The target was a probable arsenate reductase from Pseudobdellovibrionaceae.

Target sequence: MTWVLLHNPSCSKSREAIEALRSIEGLEVRKYLEDPLDEAELRSLIQKLGTPVSSLVRTKEALFTEAPFDVNSTEKVIQHLAKKPKLMERPILIGSKAAAIGRPFEKIQELLEKN

Starting nanobody, numbered sequentially along the chain: QWQLVESGGGLVQAGGSLRLSCTASGFTFPLAWMGWYRQTAGNEREWVALIVTDGQAIYADSVKGRFTISRDNAKNTVYLQMNSLKPEDTAVYYCTARELTRTGTMKKLYWGQGTPVTVSS

Predicted starting complex, target first:
Amino acid sequence: MTWVLLHNPSCSKSREAIEALRSIEGLEVRKYLEDPLDEAELRSLIQKLGTPVSSLVRTKEALFTEAPFDVNSTEKVIQHLAKKPKLMERPILIGSKAAAIGRPFEKIQELLEKN
Amino acid sequence: QWQLVESGGGLVQAGGSLRLSCTASGFTFPLAWMGWYRQTAGNEREWVALIVTDGQAIYADSVKGRFTISRDNAKNTVYLQMNSLKPEDTAVYYCTARELTRTGTMKKLYWGQGTPVTVSS
């Protein structure tokens, strides 16, 4: 089973997550600002999350407030996050059947327990 | 069978400090993620802190900066140092343990019996 951590090294909560998970063999770390998710990958992520799609969007970012969009629209979220990955919430742990946003980190613990 | 035994709870005035201890037996302590949850009357249990195998600690936002979790693998013991206590910290505190396999499967979460903490104003 392969785990993928969507990671931003500039984010303290993302750094906490990678340090906590480093003992997992075969953990893949994706620096999503350097290697953005495309629309197909974002659609798969949204399907795995099980939370409202609005939880993926960092609405306090200047990029959002300068050009807002409907965060309740799955298609709008996919289109905008594919082009502006900085708007995506982090960290995110992706498993084979489910994913979790690590805010709080307990959400990642729960994902590991269920999978 | 795994056992977790908490101690150190009690009554303390707001602004005060308590140190909780949890001694573990029946599993491989250095391989366990150790943690604390708390439960206030009428509410669901709330995660408080986690310490992983290499000693990195992670905290809930409500306690960050006031609480410190640590572990002593030689004594099979985890600690929660609680400083600057507030009346809203009043709860039953539960020690927890679980092992993460190398492939990322987390074993069942084990719970202690709980130790009550009351913070008076």

All structures and changes in binding were computed predictions, not laboratory measurements.

## Variant 1: M106R

In the binder's CDR3, Met106 lay against target Leu112 and Glu113 and shared a backbone hydrogen bond with Leu112. M106R was predicted to leave the binder holding the target less tightly than the starting design. No reliable pose emerged. Arginine might have paired with Glu113, but its charge probably suited the nonpolar Leu112 poorly.

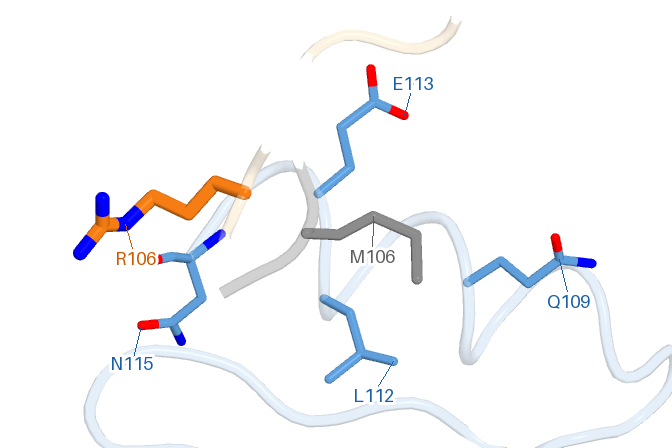
M106R is overlaid on the earlier pose, with the old side chain gray, the new one orange and target Gln109, Leu112, Glu113 and Asn115 blue. Only one of the repeated predictions is pictured each time, with dashes for its possible hydrogen bonds; the description keeps to bonds found in a majority of the models.

## Variant 2: I58W

Ile58, in CDR2, contacted target Glu16 and Phe105. With I58W swapped in, the nanobody ended up a weaker predicted binder. Its placement on the target became uncertain, perhaps because the indole was too large for the space between those residues.

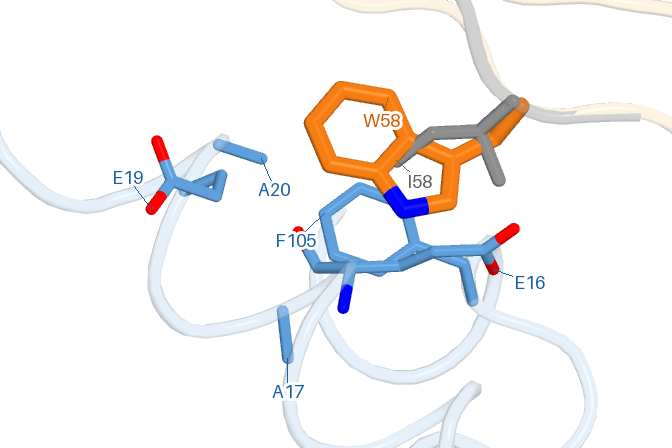
I58W is overlaid on the earlier pose near target Glu16, Ala20 and Phe105.

## Variant 3: I58P

I58P replaced the same isoleucine, beside target Glu16 and Phe105, with proline. The change decreased the modelled affinity and gave no dependable complex. Proline lacks an amide hydrogen and restricts the backbone, so it may have distorted this stretch of the binder.

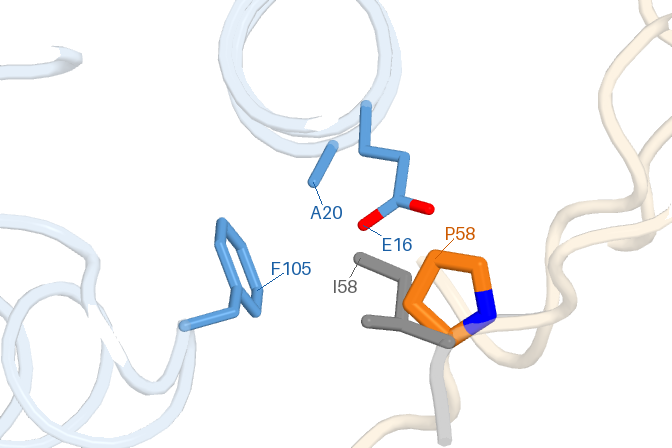
I58P is shown with target Glu16, Ala20 and Phe105.

## Variant 4: L109K

The binder's Leu109, in CDR3, had no consistent contact with the target. L109K was predicted to make binding far tighter, and this variant became the working design. The lysine had no consistent partner either, so direct contacts did not explain the gain. A positive charge may have complemented the acidic target helix carrying Glu106, Glu110 and Glu113.

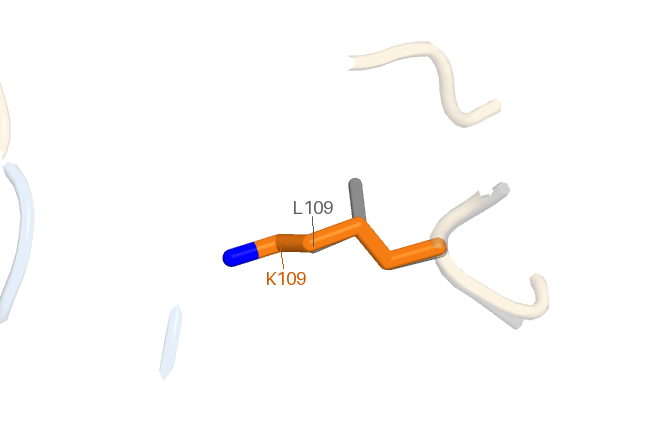
L109K is shown with no target residue close enough to draw.

## Variant 5: L100F

Leu100, in CDR3, rested on target Ile24 and Leu112. Swapping in L100F produced a far weaker predicted binder than the working design. Phenylalanine touched Leu112 and Glu113 but left Ile24, and binder Met106 lost its packing against Leu112. The rigid ring probably fitted this nonpolar patch poorly, and new contacts elsewhere did not compensate.

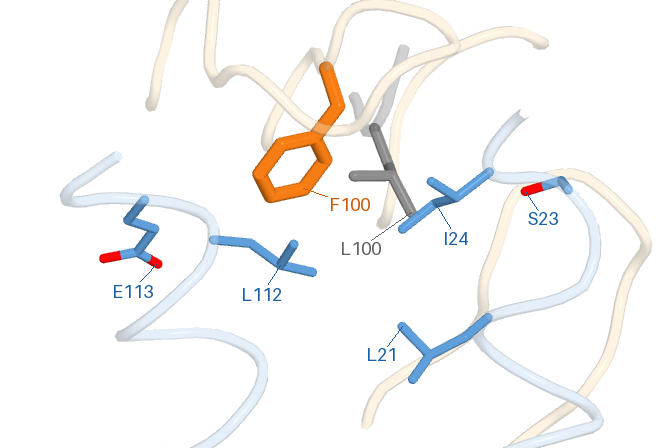
L100F is shown among target Leu21, Ser23, Ile24, Leu112 and Glu113.

## Variant 6: R98H

Arg98, in CDR3, formed a salt bridge with target Glu113. The R98H change lowered the computed affinity. Histidine still touched and hydrogen-bonded to Glu113, and binder Lys109 took over the salt bridge, but binder Leu100 came away from target Ile24 and Leu112. The site appeared to prefer arginine's reach and charge to a shorter, mostly neutral ring.

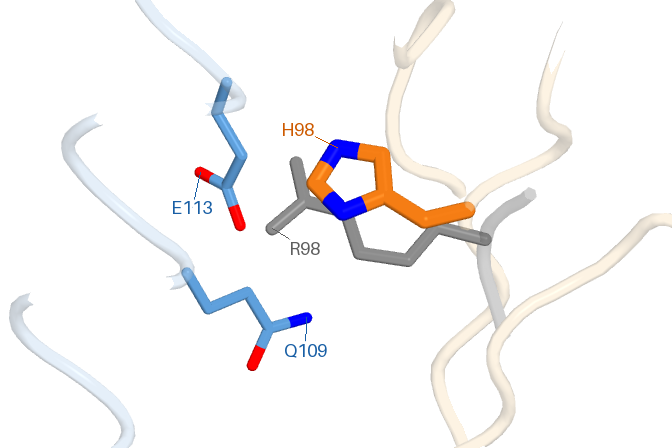
R98H is shown beside target Gln109 and Glu113.

## Variant 7: M106A

In the working design, binder Met106 packed against target Leu112 and Glu113. M106A was expected to loosen binding. Alanine kept only the Glu113 contact, while binder Trp33 shifted from target Ala20 and Gln109 to Leu112. Together with M106R, this suggested that the position needed both length and nonpolar character.

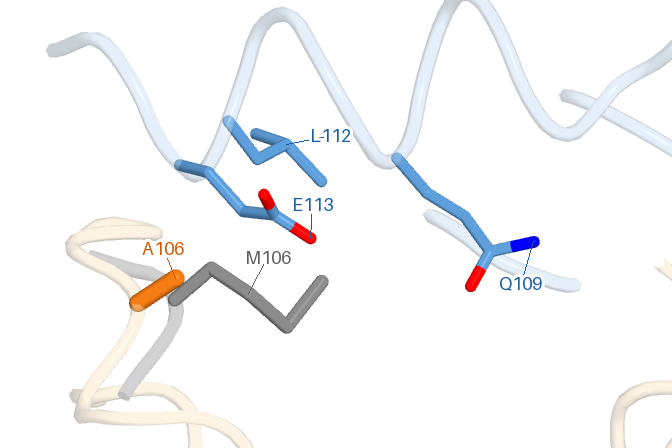
M106A is shown with target Gln109, Leu112 and Glu113.

## Variant 8: Q56Y

Gln56, in CDR2, hydrogen-bonded to the backbone of target Glu16 and Ala20 and leaned on Glu19. With Q56Y swapped in, predicted binding was about the same as for the working design, and glutamine was retained. Tyrosine lay against Glu16 and Glu19, where its broad ring may have made up for the lost hydrogen bonds.

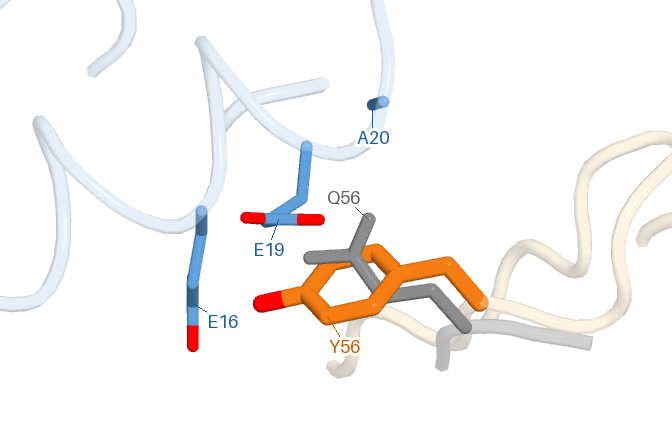
Q56Y is shown alongside target Glu16, Glu19 and Ala20.

## Variant 9: L50V

Leu50, in CDR2, sat against target Phe105 and Gln109. The L50V change increased the predicted affinity and joined L109K in the working design. Valine kept both contacts, while binder Gln56 gained packing against target Ala20 and binder Met106 regained its backbone hydrogen bond with target Leu112. The smaller side chain may have let the two surfaces settle closer together.

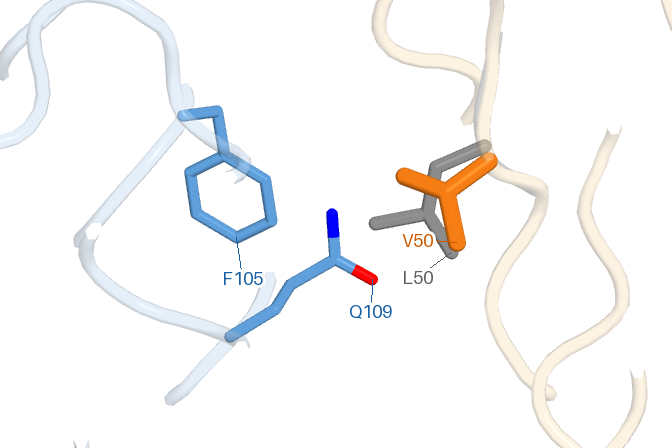
L50V is shown with target Phe105 and Gln109.

## Variant 10: V50Y

V50Y replaced the binder's new valine, which touched target Phe105 and Gln109. The swap left the nanobody binding far less tightly in the prediction. It could not be placed with confidence, consistent with a confined site that favored valine, accepted leucine and lacked room for tyrosine.

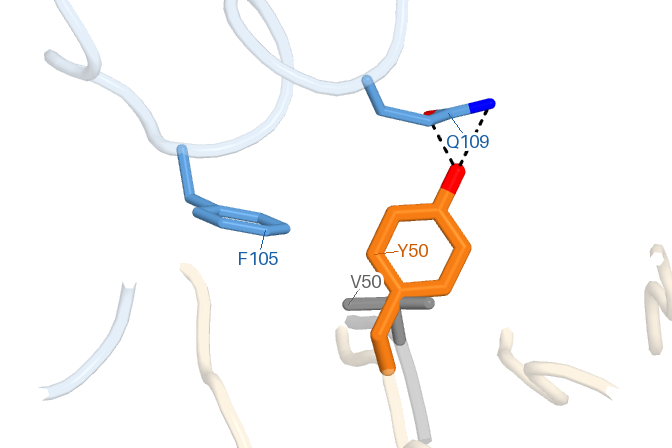
V50Y is shown with target Phe105 and Gln109.

## Variant 11: W33I

Trp33, in CDR1, spanned two target helices, touching Ala20 on one and Phe105 and Gln109 on the other. Swapping in W33I gave a far weaker predicted binder. No trustworthy pose was obtained. Isoleucine was also hydrophobic, but probably too small to bridge the helices.

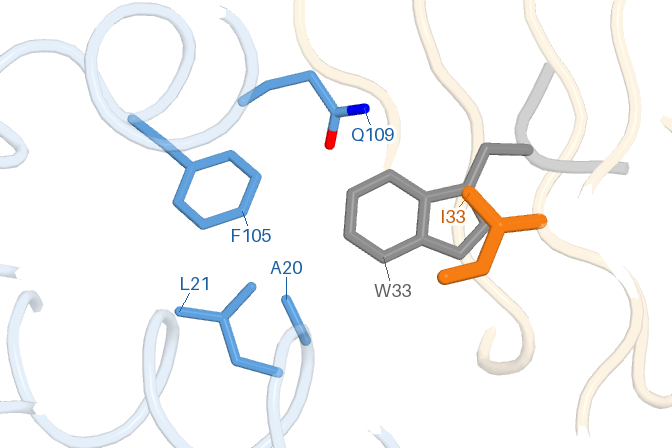
W33I is shown among target Ala20, Leu21, Phe105 and Gln109.

## Variant 12: K107S

Lys107, in CDR3, made no lasting contact with the target. The K107S change raised the modelled affinity and was carried into the working design. Serine only grazed target Glu113, but binder Arg98 and Lys109 both gained salt bridges with target Glu110. The benefit was probably indirect, with the small residue letting the loop present its other charges more favorably.

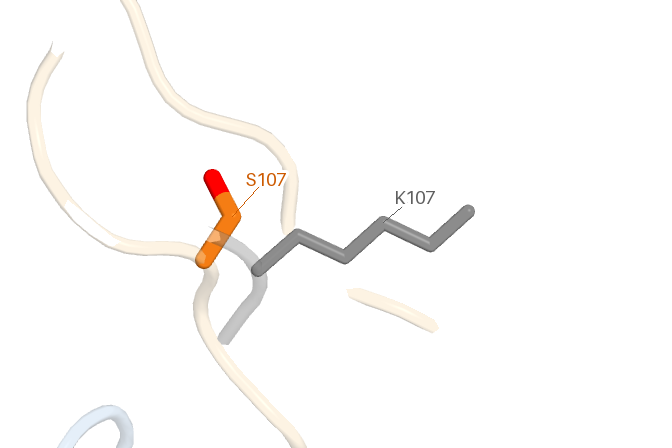
K107S is shown with no target residue near enough to draw.

## Variant 13: G104F

Gly104, in CDR3, hydrogen-bonded through its backbone to target Trp3. G104F was predicted to leave binding far looser. Phenylalanine lay against target Glu25 instead. Although some contacts formed elsewhere, binder Gln56 lost its hydrogen bonds to the target backbone and binder Arg98 lost its bridge to target Glu110. The added bulk may have shifted the whole binder.

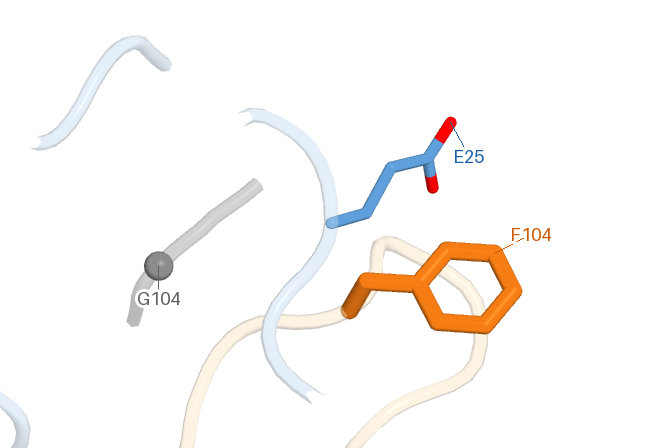
G104F is shown near target Glu25, with the old binder overlaid on the new pose.

## Variant 14: G104L

G104L replaced the same glycine, whose backbone bonded to target Trp3. With leucine there, the nanobody ended up a far weaker predicted binder. The side chain touched target Trp3, Ile24 and Glu25, but binder Arg102 lost its salt bridge, backbone hydrogen bond and packing with Glu25. Both swaps suggested that the loop relied on glycine's small size or backbone freedom.

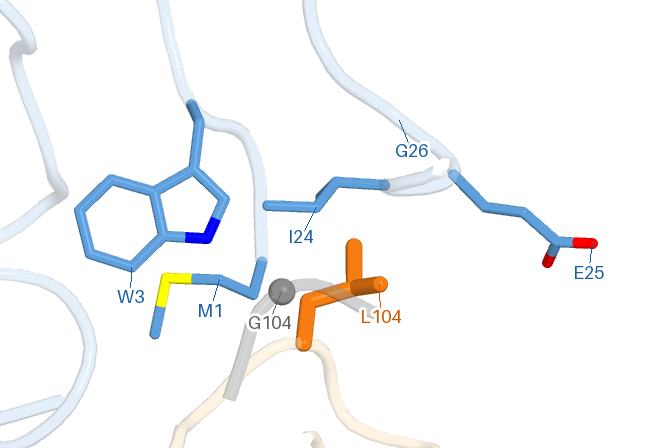
G104L is shown among target Met1, Trp3, Ile24, Glu25 and Gly26.

## Variant 15: L100Y

Binder Leu100 now rested on target Ile24 alone. The L100Y change sharply decreased the computed affinity and left the pose uncertain. As with phenylalanine, an aromatic ring seemed the wrong shape for this patch, and the hydroxyl may have been costly to bury.

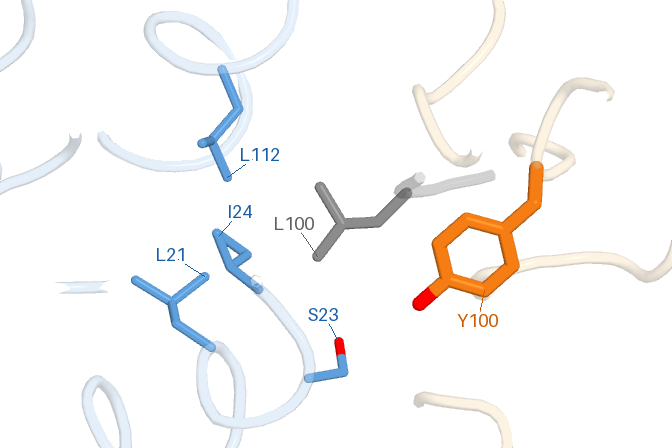
L100Y is overlaid on the earlier pose near target Leu21, Ser23, Ile24 and Leu112.

## Variant 16: W33L

W33L put leucine in place of the CDR1 tryptophan that contacted target Ala20, Phe105 and Gln109. The binder was predicted to hold the target far less tightly. No reliable complex resulted. Leucine's different branching apparently replaced the broad, flat indole no better than isoleucine had.

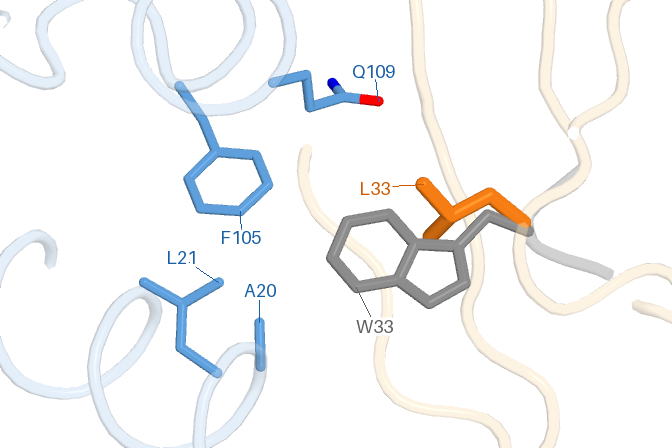
W33L is overlaid on the earlier pose near target Ala20, Leu21, Phe105 and Gln109.

## Variant 17: W33V

W33V exchanged the same tryptophan, lying against target Ala20, Phe105 and Gln109, for valine. The swap yielded a far weaker modelled binder. The pose was again unresolved, supporting the inference that hydrophobicity alone was insufficient here.

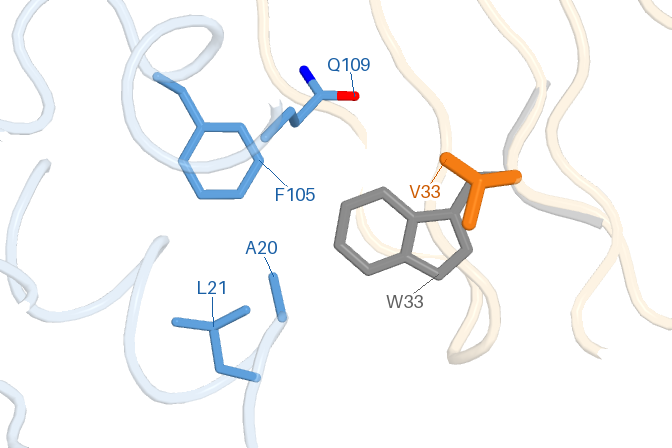
W33V is overlaid on the earlier pose near target Ala20, Leu21, Phe105 and Gln109.

## Final design and target preferences

The highest-ranked design was variant 12, which combined L50V, K107S and L109K. It had a confidently modelled interface and was predicted to bind far more tightly than the starting nanobody.

Final sequence: QWQLVESGGGLVQAGGSLRLSCTASGFTFPLAWMGWYRQTAGNEREWVAVIVTDGQAIYADSVKGRFTISRDNAKNTVYLQMNSLKPEDTAVYYCTARELTRTGTMSKKYWGQGTPVTVSS

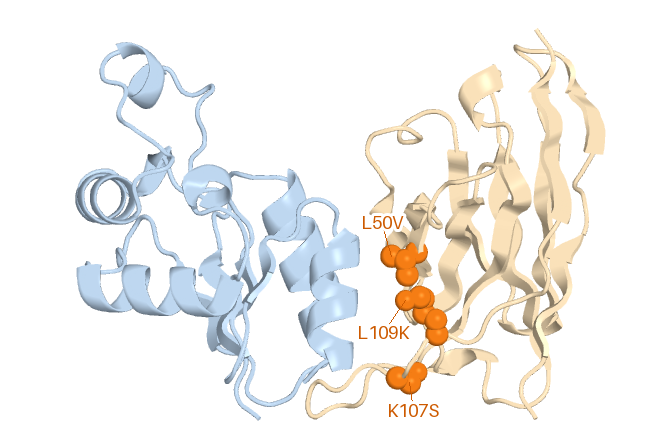
The final complex is shown with the target pale blue, the binder pale orange and the side chains changed by L50V, K107S and L109K as orange spheres.

The predictions favored closely fitted nonpolar side chains on the binder: tryptophan at 33 across target Ala20, Phe105 and Gln109, compact valine at 50 and isoleucine at 58 against Phe105, leucine at 100 on Ile24, and methionine at 106 reaching Leu112.

They also favored positive charge facing the target's glutamates, with binder Arg98 pairing with Glu110 and Glu113, and binder Lys109 with Glu110. Placement mattered, since serine outranked lysine at 107 and methionine outranked arginine at 106. Glycine was preferred at binder position 104, beside target Trp3, while position 56 accepted glutamine or tyrosine.

Other contacts persisted but were never varied. Binder Tyr37 and Trp47 met target Glu106, and binder Asp54, Asp61, Lys64 and Arg102 paired with target Arg22, Lys13, Glu16 and Glu25, respectively.

On the binder, the predictions argued against smaller aliphatic residues at 33, tyrosine at 50, tryptophan or proline at 58, histidine at 98, aromatic rings at 100, bulky side chains at 104, and alanine or arginine at 106.